User: What is the target, and which site is in question?

Model: It is the NYN ribonuclease domain of human KHNYN. The site spans helices, strands and adjoining loops. All structures and binding effects here are computed estimates, untested by experiment.

User: The target sequence is: LRHIVIDGSNVAMVHGLQHYFSSRGIAIAVQYFWDRGHRDITVFVPQWRFSKDAKVRESHFLQKLYSLSLLSLTPSRVMDGKRISSYDDRFMVKLAEETDGIIVSNDQFRDLAEESEKWMAIIRERLLPFTFVGNLFMVPDDPLGRNGPTLDE

The starting nanobody is: QLQLQESGPGLVKPSETLSLTCTVSGGSINSGKPEWGWIRQPPGKGLEWIGHIFKRGVTIYEPSLENRVTISVDTSKNQFSLKLSSVTAADTAVYYCARDGSSGPFDHRGQGTLVTVSS

Predicted starting complex, target first:
């Protein structure tokens, strides 16, 4: 089975209508792939989202996913200076590269694609966009009608 | 009682390689679930992330250090290591090895070891 790498922040904000960070959205996305037989799922979420100031809605979904070892927390920036706008993106692309995995995100990862030809190929070929209709998680192009082989292992 | 202990030289000459080892006790580093890594704190500055070991042995590094850093694992000794090549005075810092904890990221870390880069 292919490794599923989920962009937690992107999924949470899309479900939250770009207005709030929705942990339920992440849980729904994980459930979607779980129901299709995937067990090798990694959700990346910035570590600061576990702070009391994070303004995360329904945070019990995050806590549950963390307890099930489905979350990988990306480091927060405590050092002065270097802010990398694609920092979480870099983690996801590198993990997908090493595992031949699929990245679930509506982010186009443009900075990373410009940095490396191999990363550009990964982004073009293994990025799976999605949409929400309420609590219904959907791939905008039907997986059967889009590059289904990328999901079919 | 998971414990992490850094070891290695406290003084490194410029242009040489900084090499540190983290010895883990009270738990196993080869489980594949916990994420292990290195962070540092330069004098008078905040904590800086250096790199992680993720699932399946995938290593991910801070981009500004990527060309100089290697993190590796010795499961037979329950240790993981940091090598940072071509050091300068800017690499002087307290170095910590760490693991993501149940109450948050990098909750479990060693006491730290000061590494000074100096002639």
């Amino acid at each position: 089975l292919r490794h599923i790498v989920i962009d937690g922040s992107n999924v949470a904000m899309v479900h939250g209508l770009q207005h709030y960070f929705s942990s339920r959205g992440i849980a729904i996305a994980v459930q979607y792939f779980w129901d299709r037989g995937h067990r090798d799922i990694t959700v990346f979420v910035p570590q600061w989202r576990f702070s009391k100031d994070a303004k995360v809605r329904e945070s019990h979904f995050l806590q549950k996913l963390y307890s099930l070892s489905l979350l990988s927390l990306t480091p927060s920036r405590v050092m002065d200076g270097k802010r990398i706008s694609s920092y979480d993106d870099r983690f996801m692309v590198k993990l997908a590269e090493e595992t031949d995995g699929i990245i679930v995100s509506n982010d186009q990862f443009r900075d990373l694609a410009e940095e490396s030809e191999k990363w550009m190929a990964i982004i073009r070929e293994r990025l799976l966009p999605f949409t929400f209709v309420g609590n219904l998680f959907m791939v905008p192009d039907d997986p059967l009608g889009r590059n289904g082989p990328t999901l079919d292992e | 009682q998971l414990q992490l202990q850094e070891s290695g030289p406290g003084l490194v000459k410029p242009s040489e390689t900084l090499s540190l080892t983290c010895t883990v006790s009270g738990g196993s580093i080869n489980s594949g679930k916990p994420e292990w890594g290195w962070i540092r704190q330069p004098p008078g500055k905040g904590l800086e992330w250096i790199g992680h070991i993720f699932k399946r042995g995938v290593t991910i590094y801070e981009p500004s250090l990527e060309n100089r850093v290697t993190i590796s694992v010795d499961t037979s000794k329950n240790q993981f290591s940091l090598k940072l090549s071509s050091v300068t005075a800017a690499d002087t810092a307290v170095y910590y090895c760490a693991r993501d904890g149940s109450s948050g990221p990098f909750d479990h870390r060693g006491q730290g070891t000061l590494v000074t880069v100096s002639s």

Numbering runs sequentially along each chain, not by an antibody scheme. Call the best design so far the parent. Does the variant with F54T and R56Q, in the binder's CDR2 loop, show enhanced affinity over the start?

Model: No, predicted affinity is diminished. Neither design can be placed reliably on the target, so contacts cannot explain why.

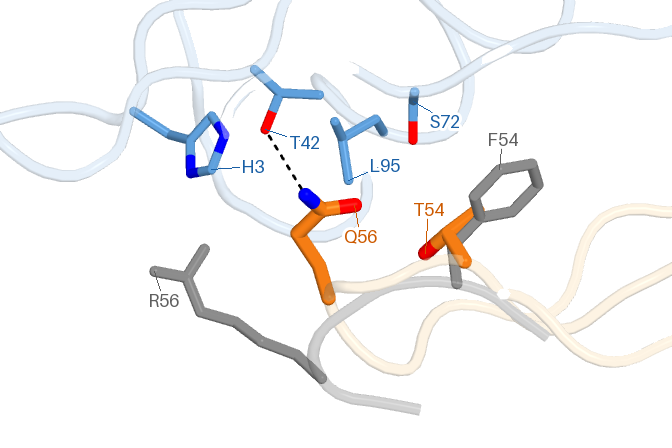
F54T and R56Q near target H3, T42, S72 and L95, with the parent overlaid on the variant's pose, old side chains gray, new ones orange and target residues blue. Throughout, dashed lines are the polar contacts of just the one model drawn; the discussion ignores those that don't recur across predictions.

User: How does R56F, with S102E and G104D in CDR3, compare with the parent?

Model: It falls short in predicted affinity, again with no dependable pose to interpret. The start remains the parent.

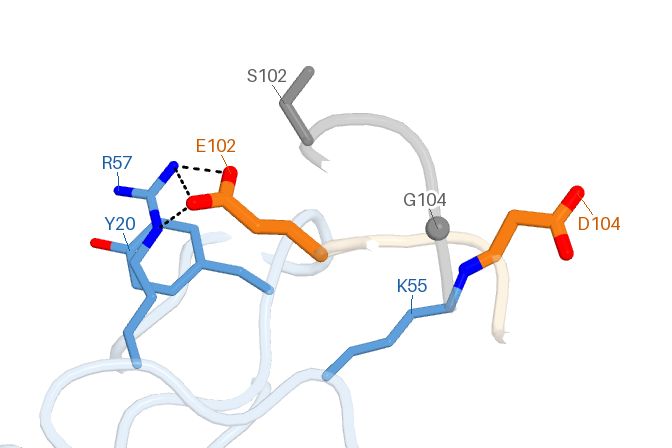
S102E and G104D near target Y20, K55 and R57, with the parent overlaid on the variant's pose.

User: Would R56K and I60V in CDR2, plus S103E in CDR3, bind better or worse?

Model: Better, by prediction, and the binder now has a well-defined pose. Its V60 rests against target R90, F91 and K94, and its K56 against target T99, while binder E103 makes no consistent contact. Valine plausibly suits the aromatic ring and the hydrocarbon stems of those basic residues, but no mutation can be credited alone. All three carry forward.

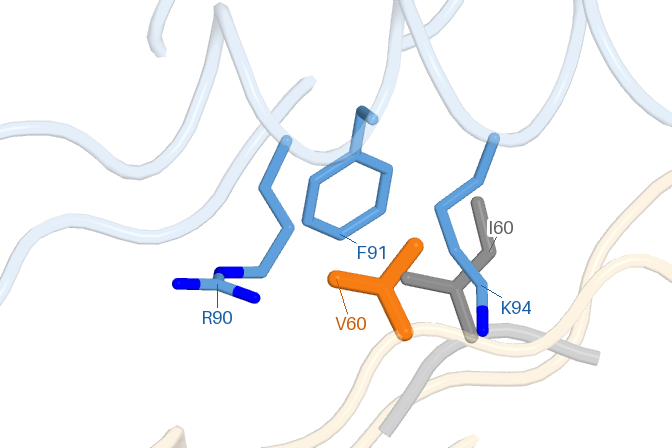
I60V beside target R90, F91 and K94.

User: Suppose someone swaps in K33N, S102P and G104E. Binder K33, in CDR1, grazes target Y66, S67 and S69. In CDR3, S102 lies against target F50 and Y66, and the G104 backbone hydrogen-bonds to target Q47. Is that an upgrade?

Model: No, more of a wash in the predictions, so the parent stays. Binder N33 bonds to the target's Y66 backbone. Binder P102 keeps serine's partners, and its backbone and that of E103 bond to target Q47. However, position 104 loses its bond, and binder W49, V60 and P105 each lose some packing, so gains and losses may cancel.

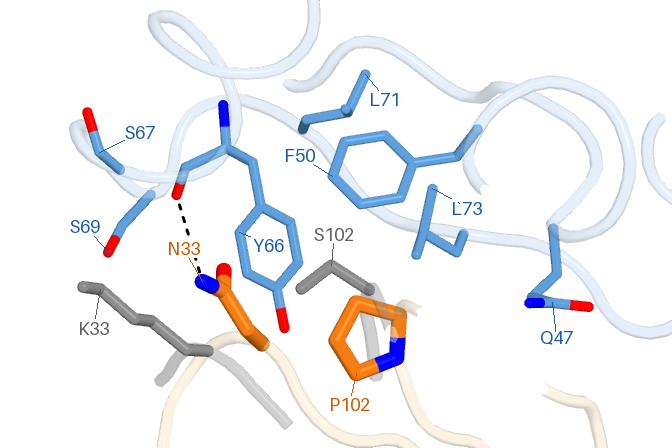
S102P and K33N among target Q47, F50, Y66, S67, S69, L71 and L73.

User: Should K33N alone, replacing that loosely touching lysine, bind worse than the parent?

Model: Yes, it is predicted to bind worse and is dropped. Binder N33 hydrogen-bonds to target S69 and the Y66 backbone. Meanwhile, binder K55 trades its bond to target T42 for one to the S69 backbone, and binder V60 loses target R90 and K94. Those CDR2 changes may outweigh the local gain.

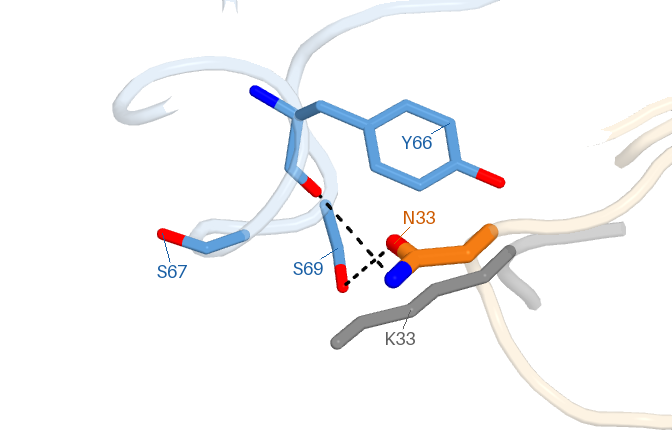
K33N beside target Y66, S67 and S69.

User: Does V60A, trimming the valine that meets target R90, F91 and K94, enhance affinity?

Model: No, predicted affinity is greatly diminished, and the pose becomes uncertain. Alanine's single methyl group is probably too small to cover that patch. Valine stays.

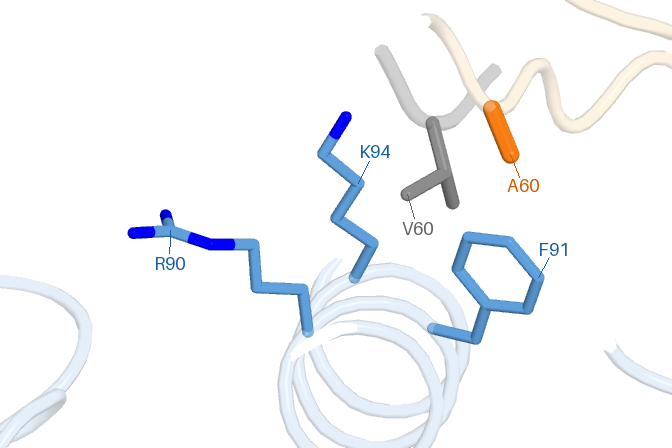
V60A beside target R90, F91 and K94.

User: How does the variant with H52F and K55S compare? In CDR2, H52 sits against target P75 and F91, and K55 hydrogen-bonds to target T42.

Model: It falls far short of the parent in modelled binding and has no reliable placement. Phenylalanine may crowd the histidine's space, or serine may be too short to reach target T42, but the two effects cannot be separated.

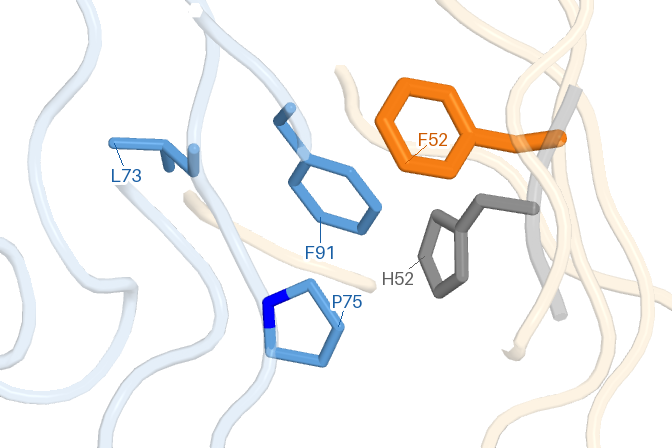
H52F beside target L73, P75 and F91.

User: Would K33N with S102P bind better or worse? The old lysine skims target Y66, S67 and S69, and the old serine contacts target F50 and Y66.

Model: Better, the predictions say, and this becomes the parent. Binder N33 bonds to the target's L71 backbone, and binder P102 lies against target F50 and Y66. Since K33N alone does worse, proline appears to supply the benefit, at least alongside asparagine. Its ring may stiffen the loop and offer the aromatics a nonpolar face. The same pair with G104E only breaks even, which suggests that glutamate carries a cost.

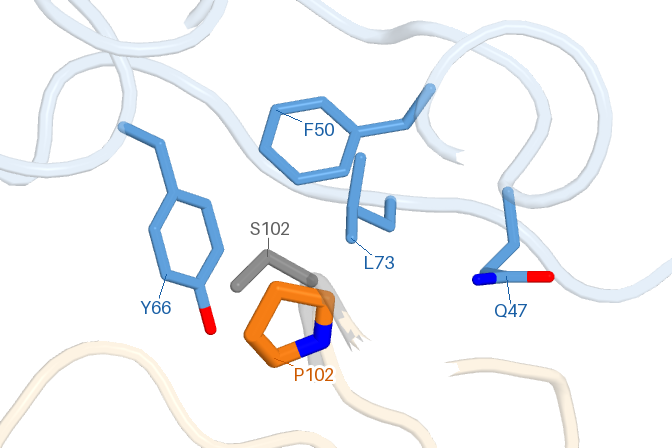
S102P beside target Q47, F50, Y66 and L73.

User: Suppose E35Q goes into CDR1, with D100L and P105G in CDR3. Binder E35 contacts target L73 and bonds to its backbone, D100 brushes target P75, and P105 leans on target Q47. Is that an upgrade?

Model: Yes, a predicted upgrade, and all three are kept. Binder Q35 retains the bond and adds contact with target S72. Binder L100 spreads over target Q47, L73, T74 and P75, and the binder's G105 backbone bonds to target Q47, though binder H52 loses target P75. Replacing a charge with leucine beside a largely nonpolar stretch makes chemical sense, but its share of the gain is unknown.

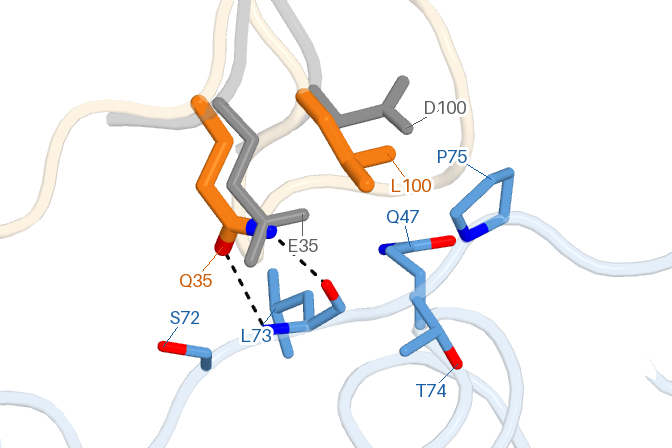
E35Q and D100L among target Q47, S72, L73, T74 and P75.

User: Should T59A with G104E bind worse than this parent? In CDR2, T59 bonds through its backbone to target K94, while binder G104 now only grazes target Q47.

Model: Yes, it is expected to bind worse. Binder A59 keeps the backbone bond, and E104 merely brushes target Q47, S51 and K52. Elsewhere, binder N33 switches bonding partners, and binder Q35 and H52 lose some packing. Glutamate may disturb a loop shape that glycine allows, consistent with its earlier cost, though T59A could contribute.

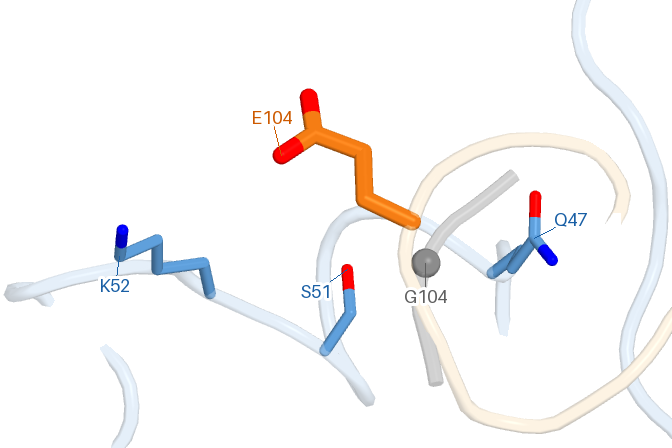
G104E near target Q47, S51 and K52.

User: Does combining T59A, V60A and G101S enhance affinity? Binder T59 bonds to target K94, V60 covers target R90, F91 and K94, and the backbone of G101, in CDR3, bonds to target Q47.

Model: No, computed affinity is sharply diminished, and no trustworthy pose remains. V60A is the likely cause, since it does similar damage alone.

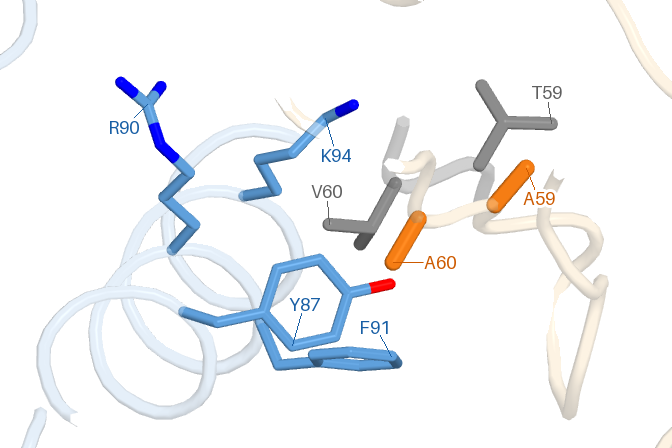
V60A and T59A near target Y87, R90, F91 and K94.

User: How does G101S alone, replacing the glycine bonded to target Q47, compare with the parent?

Model: It outperforms the parent in predicted binding and takes its place. Binder S101 loses that bond and only lightly touches target Q47, Y66 and L73, while the binder's framework E62 gains packing against target Y87. The local contacts do not explain the gain. Evidently a favorable mutation can hide within an unfavorable combination.

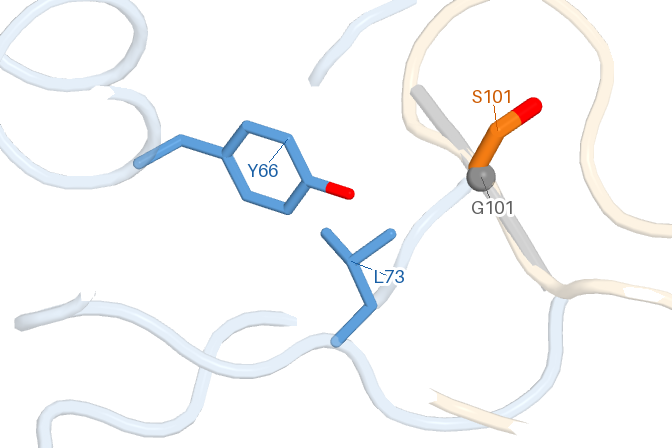
G101S beside target Y66 and L73.

User: Would Q35M bind better or worse? The binder's glutamine lies along target S72 and L73 and hydrogen-bonds to the L73 backbone.

Model: Far worse, by prediction. Methionine touches target F44, S72, L73, T74 and F91 but loses the hydrogen bond. Binder W49 and H52 also come away from target F91. Both glutamate and glutamine make that bond, so a polar partner for the strand's backbone seems to matter more than broader nonpolar contact.

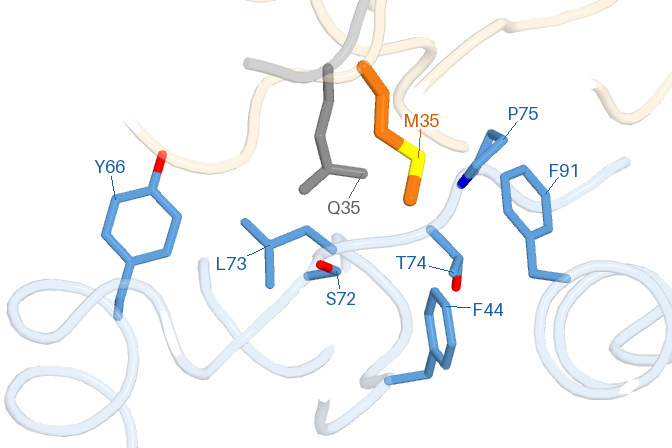
Q35M among target F44, Y66, S72, L73, T74, P75 and F91.

User: Suppose K56Y replaces the CDR2 lysine resting on target T99. Is that an upgrade?

Model: No, predicted binding is more of a wash, and lysine stays. Tyrosine reaches target H3 and L95 as well as T99. However, binder N33 loses its bond to target L71, and binder K55 and V58 lose packing on target T42 and L95 respectively, which may offset the added contact.

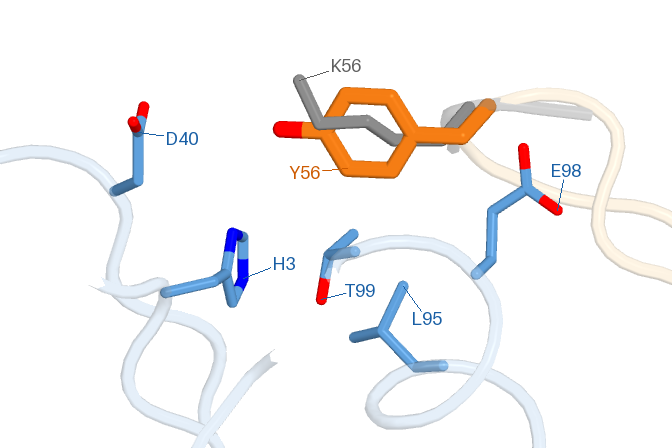
K56Y near target H3, D40, L95, E98 and T99.

User: Should a variant with K55Q, K56Y and P102H bind worse? Binder K55 bonds to target T42 and the S69 backbone, and binder K56 touches target T99. Binder P102 nestles against target F50, Y66 and L73, with a backbone bond to target Q47.

Model: Yes, modelled binding is worse. Binder Q55 bonds to target T42 and S72, and Y56 again meets target H3, L95 and T99. Binder H102 adds a bond to target Y66 but leaves target L73, and binder W49, V60 and E62 lose some packing. K56Y alone is about neutral, so suspicion falls on the other mutations, without singling out either.

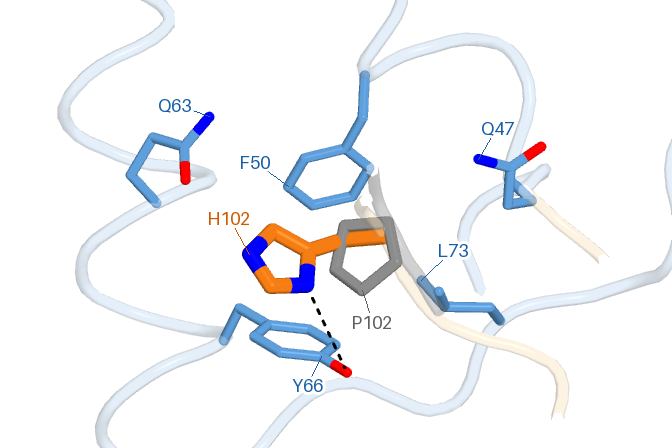
P102H beside target Q47, F50, Q63, Y66 and L73.

User: Which design is best overall?

Model: It carries K33N, E35Q, R56K, I60V, D100L, G101S, S102P, S103E and P105G. It has a confidently modelled interface and is predicted to bind far better than the start.

Its sequence is: QLQLQESGPGLVKPSETLSLTCTVSGGSINSGNPQWGWIRQPPGKGLEWIGHIFKKGVTVYEPSLENRVTISVDTSKNQFSLKLSSVTAADTAVYYCARLSPEGGFDHRGQGTLVTVSS

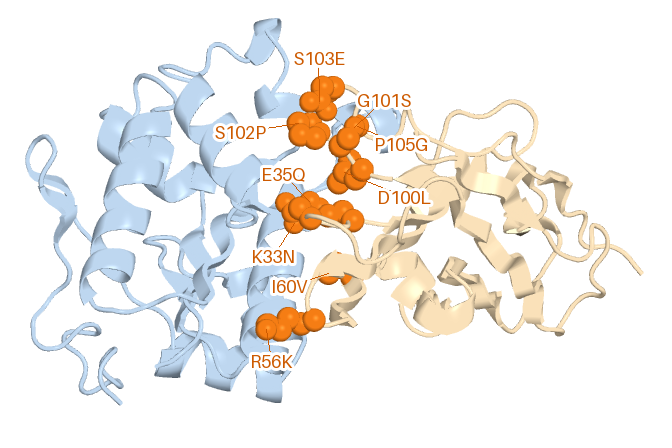
The whole final complex, with the target pale blue, the binder pale orange and side chains that differ from the start as orange spheres.

User: What does this target want from a binder?

Model: The predictions favor nonpolar cover for the target's helical face from Y87 to L95, supplied by binder V60 together with W49, H52, F54, V58 and P63. Binder E66 adds salt bridges to target R90 and K94. Of these positions, only 60 is tested alone.

Along the target's strands, they favor hydrogen-bonding side chains: glutamine at binder position 35 for the target's L73 backbone and, less certainly, lysine at 55 for target T42. In CDR3, they favor proline at 102 against target F50 and Y66, paired with asparagine at CDR1 position 33, along with serine at 101 and probably leucine at 100. Binder position 56 accepts lysine or tyrosine.

They argue against alanine at binder position 60, glutamate at 104, K33N on its own, and giving up the hydrogen bond at 35 for methionine's wider contact.